# A minibinder against Sphingopyxis heme oxygenase

A lone tryptophan marked the binding site on the target, the heme oxygenase of Sphingopyxis. It shared a largely helical surface with leucines, glycines and an abundance of arginines.

Target sequence: MTIASFRTALRAHTSDRHARLDSAVGLFDTAEQYGAYLDASYRFRKATEWALRDFAGWSVAPLAGLIGDDLADLGRGVPAATGLPPPPDDAFALGMAYVLEGSALGARLLERRAAGLGFDERHGARHLAAQISDKRRWPDFLARLEAVQPGARDDVIAGAASTFDFALDIYAGEPA

Starting binder, 63 residues: VDYKKLSFMQFVQELYYELFLLDENGDTDKMIELYKKRYKIYGDDPRYREFFEVLKEDFGIDF

Predicted complex (target, then binder):
């Protein structure tokens, strides 16, 4: 029958933030730029994965530790990560997970670029390899998203928007 | 869905999902048709072309 209407609405409500984040993350062409990407990605994933640690509705891919290992491979220290408060409810948490899980397909392109720099699942790009390892994660997440009751949809949108804003603060280089 | 209004990463997310659903349902002819239709429009941009290479790999699309 049809593509799910809530995922279309969620995408529309977050579209401007998503476009801004695409620009802020950019693409890397050098090992130094890749290191900066890893630093920002560690700060983002460490905070968001910790905030979601008690959320039973969806297990986000655990990337922060792998990013830490990748930083070590590049001879970089692990950056300090700003904490996030726990989500106020499960709908907000699912919105946070939307942002995290939605990044997986972009990671396939980033993995190809990292490989061009000599980084792979054994050295420097473990987190990207892990992120792209299961092509069912994103479709399965979207199916979970469609089970959200209409009355909770605004809270899902709020969680996604808040998480995009946090990512923008990190990837756009905004100081604390 | 108006693909022209999507950011690059939203384009990636949406097209992958549509192809996945067609593949899951066994609608291989429709999946290949959708791939070709979008490639014809976007495949001249190197960034989009790179993603279409990913799609060929993930969905086993041979031409």
């Amino acid at each position: 029958m049809t593509i799910a209407s809530f995922r279309t609405a969620l995408r529309a409500h977050t579209s401007d933030r998503h476009a801004r984040l695409d620009s802020a993350v950019g693409l890397f062409d050098t090992a130094e730029q890749y290191g900066a990407y890893l630093d920002a990605s560690y700060r983002f994933r460490k905070a968001t994965e910790w905030a979601l640690r008690d959320f039973a509705g969806w297990s986000v891919a655990p990337l922060a530790g792998l990013i830490g290992d990748d930083l070590a491979d590049l001879g970089r220290g692990v950056p300090a990560a700003t904490g996030l408060p726990p989500p106020p409810d499960d709908a907000f948490a699912l919105g946070m997970a939307y942002v995290l899980e939605g990044s997986a397909l972009g990671a396939r392109l980033l993995e190809r670029r990292a490989a061009g720099l000599g980084f792979d699942e054994r050295h420097g790009a473990r987190h990207l390899a892990a992120q792209i390892s299961d092509k069912r994660r994103w479709p399965d997440f979207l199916a979970r998203l469609e089970a959200v009751q209409p009355g909770a949809r605004d809270d899902v949108i709020a969680g996604a928007a808040s998480t995009f804003d946090f990512a923008l603060d990190i990837y756009a280089g905004e100081p604390a | 869905v108006d693909y022209k209004k999507l950011s690059f990463m939203q384009f990636v997310q949406e097209l992958y999902y549509e192809l996945f659903l067609l593949d899951e349902n066994g609608d291989t002819d429709k999946m290949i048709e959708l791939y070709k239709k979008r490639y014809k429009i976007y495949g001249d941009d190197p960034r989009y072309r790179e993603f279409f290479e990913v799609l060929k790999e993930d969905f086993g699309i041979d031409f």

All structures and binding outcomes described here were computed, not measured in a laboratory.

The binder presented its first and third helices to this surface. On the first, Gln13 reached the target's Trp138 and Gly102, with Tyr16, Tyr17 and Phe20 continuing the interface. The third lay against the target's Arg108 and Leu109. Each candidate was made from the working design, meaning the best design up to that point, and compared with it.

## D58E

Applied to the starting design, D58E was predicted to favor binding. On the binder's third helix, Asp58 had formed a salt bridge with the target's Arg108 and a backbone hydrogen bond to its Lys135. Glutamate, one methylene longer, kept these and also rested against Arg108. The extra reach may have seated the region better, since binder Tyr16 now met Arg108 and binder Phe20 met Lys135. The mutation was carried forward.

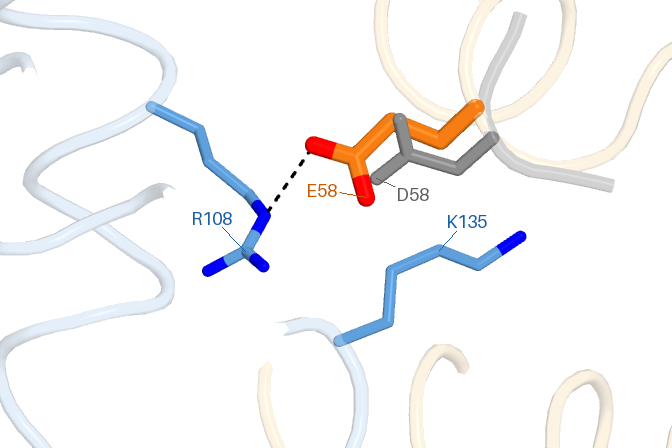
D58E beside target Arg108 and Lys135, with the old side chain in gray, the new one in orange and target residues in blue. In every panel, a dashed line is a polar contact in that particular model; some don't hold up in repeat predictions, and the text doesn't count them.

## M9K

With M9K, the modelled binder held the target about as firmly as before. Met9, on the first helix, had touched the target's His18, Asp22 and Gly106. Lysine retained only Asp22, backbone hydrogen bond included, while binder Ser7 picked up His18. Methionine's wider contacts thus appeared dispensable or compensated, and the working design stayed as it was.

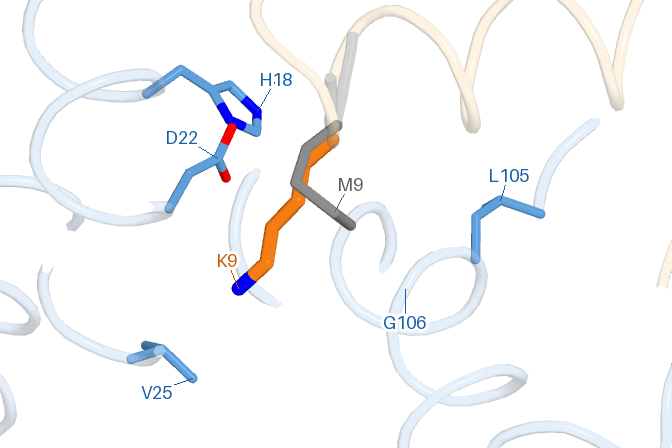
M9K with target His18, Asp22 and Gly106.

## E14D, Y16P and F20L

Under the E14D, Y16P and F20L variant, the computed interaction was strongly disfavored. All three lay on the first helix, where Glu14 had paired with target Arg7 and Arg11, Tyr16 had met target Leu105, Arg108 and Lys135, and Phe20 had covered target Lys135, Arg136 and Pro139. The candidate could not be placed reliably, leaving its contacts unknown. Proline lacks the amide hydrogen a helix relies on and was a plausible cause, but its effect was not isolated.

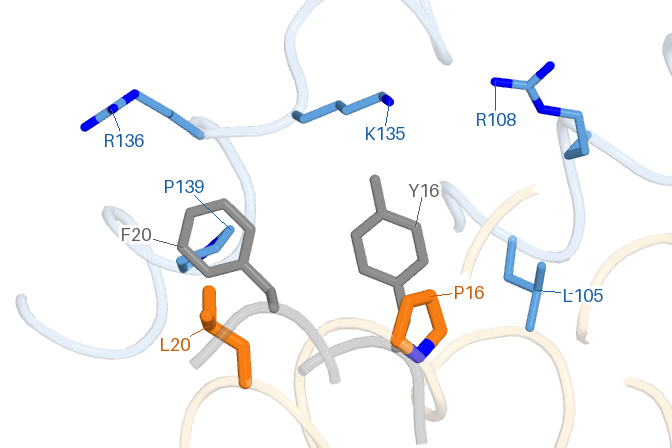
F20L and Y16P with target Leu105, Arg108, Lys135, Arg136 and Pro139.

## E50D

E50D gave essentially no change in predicted binding. Glu50, on the third helix, had leaned on the target's Leu109 and formed a salt bridge with its Arg113. The shorter aspartate lost the bridge and only grazed Leu109, which suggested that these contacts contributed little. Glu50 was retained.

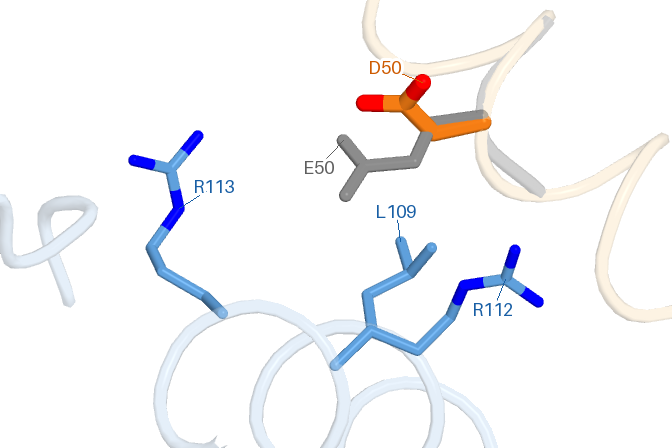
E50D with target Leu109, Arg112 and Arg113.

## Q13W

On this prediction, Q13W made binding much weaker. The binder's Gln13 had fitted against target Gly102, Leu105 and Trp138, hydrogen-bonding to the Gly102 backbone and, through its own backbone, to Trp138. Tryptophan kept the Gly102 bond and additionally reached target His18 and Tyr98. However, the Trp138 bond disappeared, and binder Leu6 and Gln10 lost hold of target Arg11. The bulky indole may have won its contacts by displacing its neighbors, and it was not adopted.

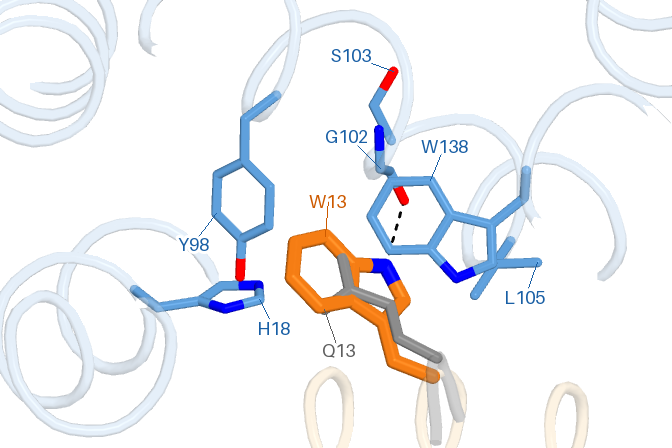
Q13W among target His18, Tyr98, Gly102, Leu105 and Trp138.

## Y16D, E50V and E57Q

Built from the working design, the Y16D, E50V and E57Q variant was predicted to be by far the weaker binder. Tyr16 had offered a ring and a hydrogen bond to target Arg108, while Glu50 and Glu57 on the third helix had paired with target Arg113 and Arg112, respectively. No dependable complex emerged. Losing the ring or the charges could have contributed, as could aspartate's low helix propensity.

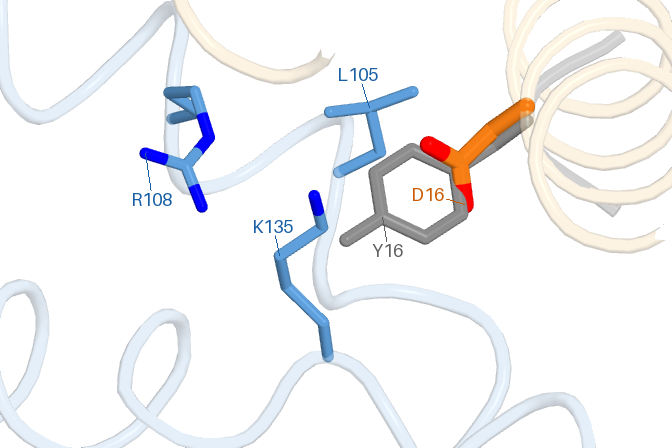
Y16D with target Leu105, Arg108 and Lys135.

## Y17I, E53L and E57I

Applied together, Y17I, E53L and E57I were roughly binding-neutral in the model. On the first helix, Ile17 preserved tyrosine's contacts with target Pro139 and Leu142, though not with Arg7. On the third, the salt bridges to target Arg112 were lost, but Leu53 lay against that arginine and Ile57 brushed it. Nonpolar contact may have made up for the missing charge pairs. None of these mutations was kept.

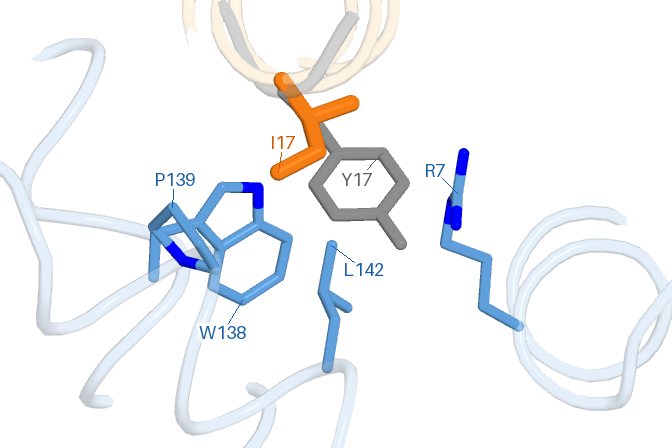
Y17I with target Arg7, Pro139 and Leu142.

## V1E, Q10W and Y16H

With V1E, Q10W and Y16H, the binder was expected to hold the target far less firmly. Glu1, at the N-terminus, lost valine's faint contact with target Arg11. On the first helix, Trp10 reached target Tyr98 and traded glutamine's hydrogen bonds to target Arg11 and Ser15 for bonding to His18. His16 met target Leu105 and Pro139 but gave up Arg108 and Lys135. Binder Gln13 also lost its bond to target Trp138. Either helical mutation could have been responsible.

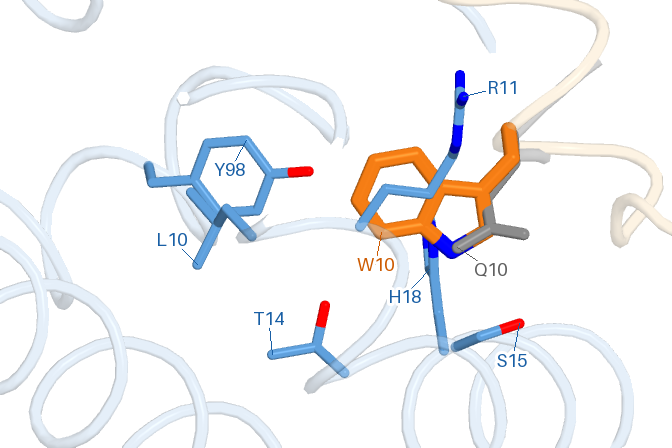
Q10W with target Arg11, Ser15, His18 and Tyr98.

## Q10R

Under the Q10R variant, the predicted interaction was disfavored. Arginine left glutamine's partner, target Ser15, and hydrogen-bonded to target Thr14, His18 and Tyr98. Meanwhile binder Ser7 lost touch with target Ala19, Met9 lost its bond to target Asp22, and Gln13 fitted less closely against target Gly102. Accommodating a long cation beside target Arg11 may have cost more than the new bonds returned.

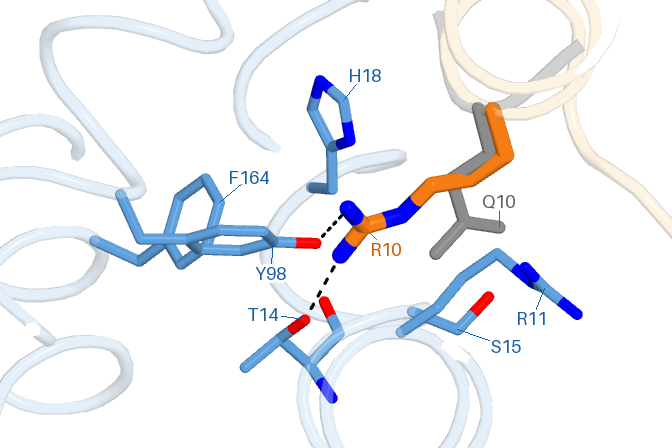
Q10R with target Arg11, Thr14, Ser15, His18 and Tyr98.

## F20I, E24L and E58T

F20I, E24L and E58T produced a far worse predicted binder. The mutations removed the ring that had lain over target Lys135, Arg136 and Pro139, along with the carboxylates paired with target Arg136 (Glu24, first helix) and Arg108 (Glu58). A poorer match to this basic patch was a reasonable inference, but the modelled arrangement was too uncertain to reveal new contacts.

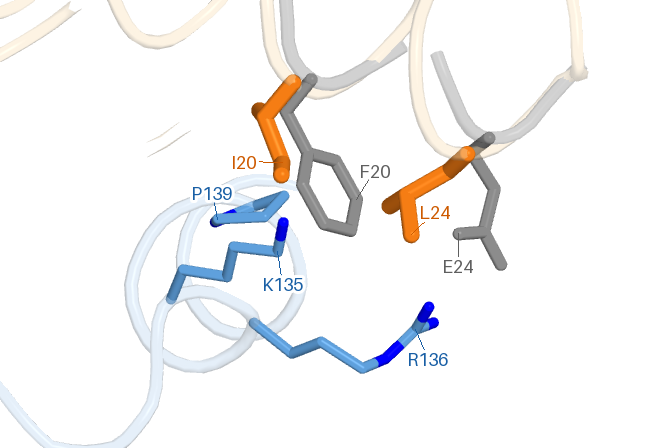
F20I and E24L with target Lys135, Arg136 and Pro139.

## Q13G

By the calculation, Q13G made binding weaker. Glycine preserved the backbone hydrogen bond to target Trp138, but had no side chain to bond with target Gly102 or fill the space beside Leu105. Its flexibility may also have loosened the helix. Taken with Q13W, the result suggested a pocket suited to an intermediate size, and Gln13 stayed.

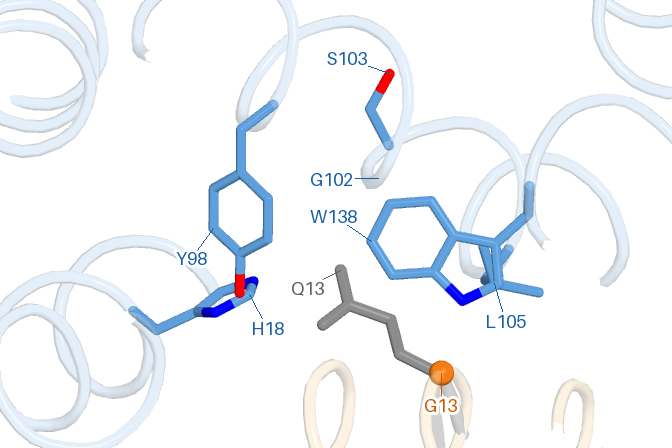
Q13G with target Gly102, Leu105 and Trp138.

## Q10E, D23E and F51Y

The Q10E, D23E and F51Y variant, built from the working design, was computed to be the stronger binder. Glu10 still touched target Arg11 and bonded to Ser15, though it lost the His18 contact and the bond to the Arg11 backbone. Farther along the first helix, Glu23 formed a salt bridge with target Lys135, which aspartate had scarcely reached. On the third helix, Tyr51 kept phenylalanine's contact with target Leu109 and settled against Leu105, its added hydroxyl allowing a hydrogen bond to that residue's backbone. The contributions could not be separated, and all three mutations were carried forward.

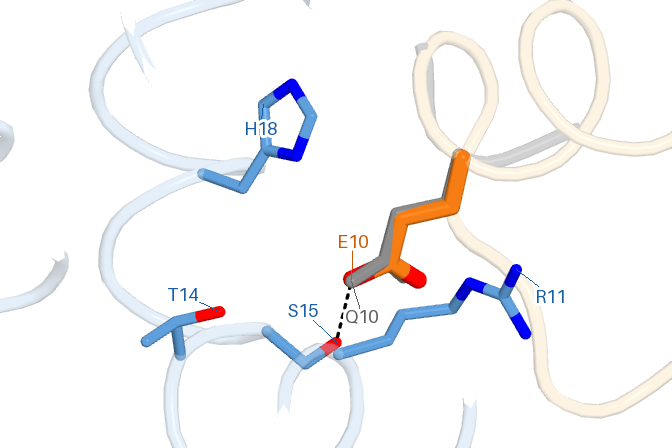
Q10E with target Arg11, Ser15 and His18.

## F8P, Y17Q and R47A

Applied to the new working design, F8P, Y17Q and R47A strongly disfavored predicted binding. Pro8, at the start of the first helix, lost phenylalanine's contact with target Leu109. Gln17 left target Arg7 and set a polar amide against the nonpolar Pro139 and Leu142. Binder position 47, on the third helix, had no lasting target contact before or after. The disturbance seemed to spread, because binder Gln13 parted from target Trp138 and Tyr51 lost its bond to target Leu105.

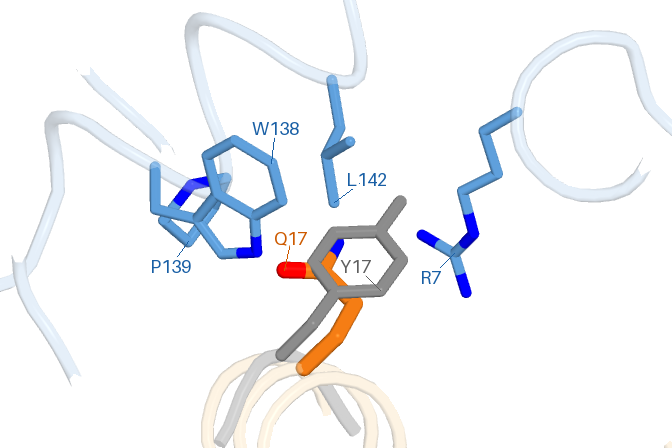
Y17Q with target Arg7, Trp138, Pro139 and Leu142.

## V54I

With V54I, the modelled binder held the target more firmly. Val54, on the third helix, had rested against target Arg108 and Arg112. Isoleucine kept these contacts and extended to target Leu109, its extra carbon probably filling a small gap. Elsewhere, binder Tyr16 gained contact with target Pro139, and binder Glu53 formed a salt bridge with Arg112. Ile54 joined the working design.

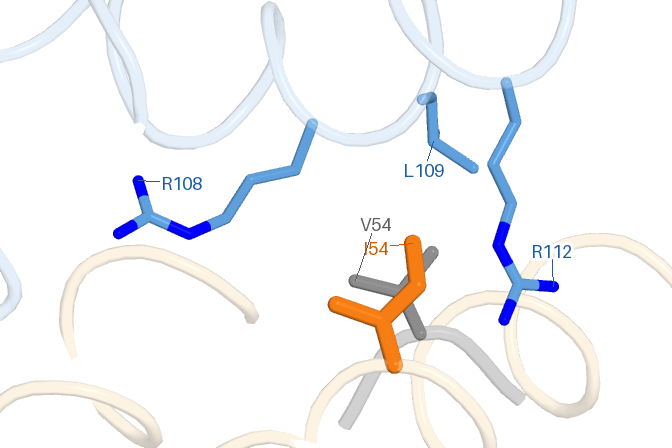
V54I with target Arg108, Leu109 and Arg112.

## Y16M, Y17V and Y42F

Under the Y16M, Y17V and Y42F variant, the interaction was predicted to be heavily disfavored. Met16 still met target Leu105 and Arg108, but lacked tyrosine's hydrogen bond and its reach to Lys135 and Pro139. Val17 only skimmed target Arg7, Trp138 and Leu142, and binder Gln13 lost its bond to target Gly102. Position 42, on the second helix, made no stable target contact with either ring. Reduced coverage at positions 16 and 17 seemed the likelier explanation.

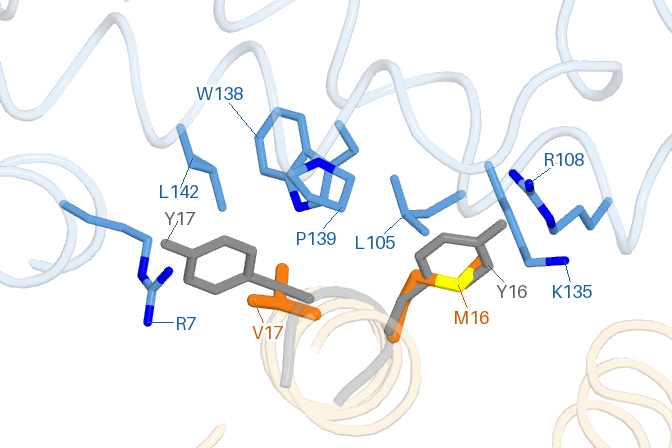
Y16M and Y17V with target Arg7, Leu105, Arg108, Lys135, Pro139 and Leu142.

## E53D

E53D yielded a worse binder in the prediction. Glu53 had paired with target Arg112, whereas aspartate, equally charged but shorter, made no persistent target contact. Leucine had touched Arg112 from this position in an earlier, neutral combination, so reach may have mattered more than charge alone. Glu53 was retained.

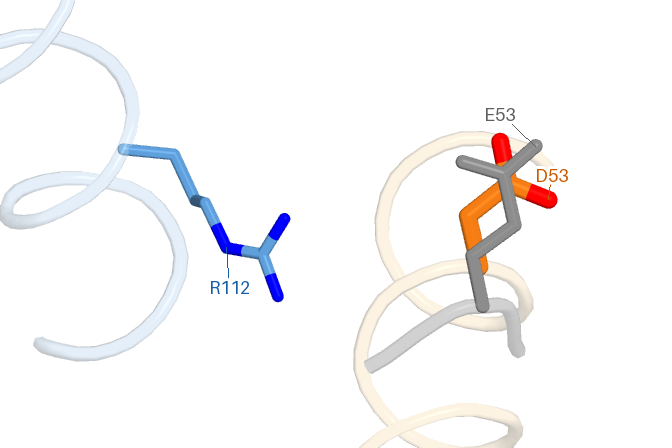
E53D with target Arg112.

## N25K, E57D and F59Y

On this prediction, N25K, E57D and F59Y made binding much weaker. Position 25, on the first helix, did not steadily engage the target as either residue. On the third helix, Asp57 lost the salt bridge to target Arg112, and Tyr59 only grazed target Lys135, where phenylalanine had rested. Binder Glu53 also lost its bridge to Arg112, and binder Phe20 left Lys135. Together these losses apparently outweighed a new hydrogen bond from binder Tyr16 to the Lys135 backbone.

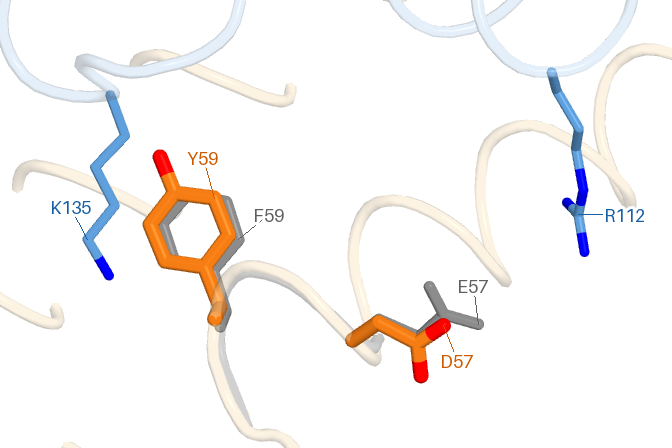
E57D and F59Y with target Arg112 and Lys135.

## The design with Q10E, D23E, F51Y, V54I and D58E

The best design overall combined Q10E, D23E, F51Y, V54I and D58E. It was predicted to bind far better than the starting design, with a confidently modelled interface.

Final sequence: VDYKKLSFMEFVQELYYELFLLEENGDTDKMIELYKKRYKIYGDDPRYREYFEILKEEFGIDF

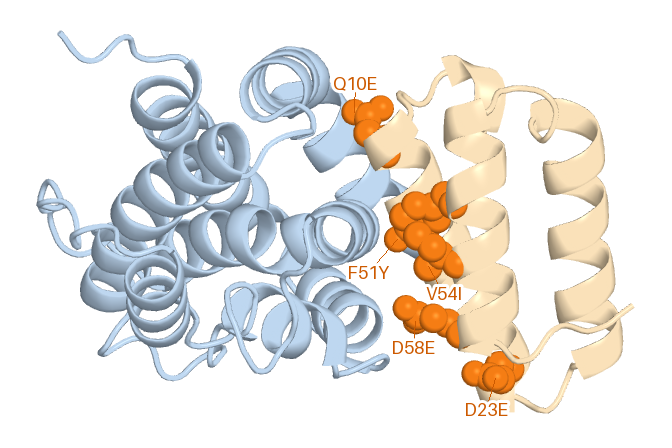
The whole final complex, with the target in pale blue, the binder in pale orange and the side chains that differ from the start as orange spheres.

On the binder's first helix, the predictions favored a medium-sized polar side chain, glutamine, at position 13, against target Gly102, Leu105 and Trp138. Around it they favored the rings of Tyr16 and Phe20, although these were only ever replaced alongside other residues. Position 17 appeared to need enough nonpolar bulk to cover target Pro139 and Leu142, as tyrosine or isoleucine did. On the third helix, Tyr51 and Ile54 suited the surface around target Leu105, Arg108 and Leu109.

For the target's basic residues, the predictions favored glutamates long enough to reach them: binder Glu10 and Glu14 near Arg11, Glu23 at Lys135, Glu24 at Arg136, Glu53 and Glu57 at Arg112, and Glu58 at Arg108. Not every contact was essential, since Lys9, Asp50 and a combination containing Leu53 and Ile57 were tolerated in the binder.

The predictions argued against tryptophan or glycine at binder position 13, arginine at 10 and aspartate at 53. On the less direct evidence of combined mutations, they also discouraged tryptophan at 10, proline in the first helix and any of the tested replacements for Tyr16.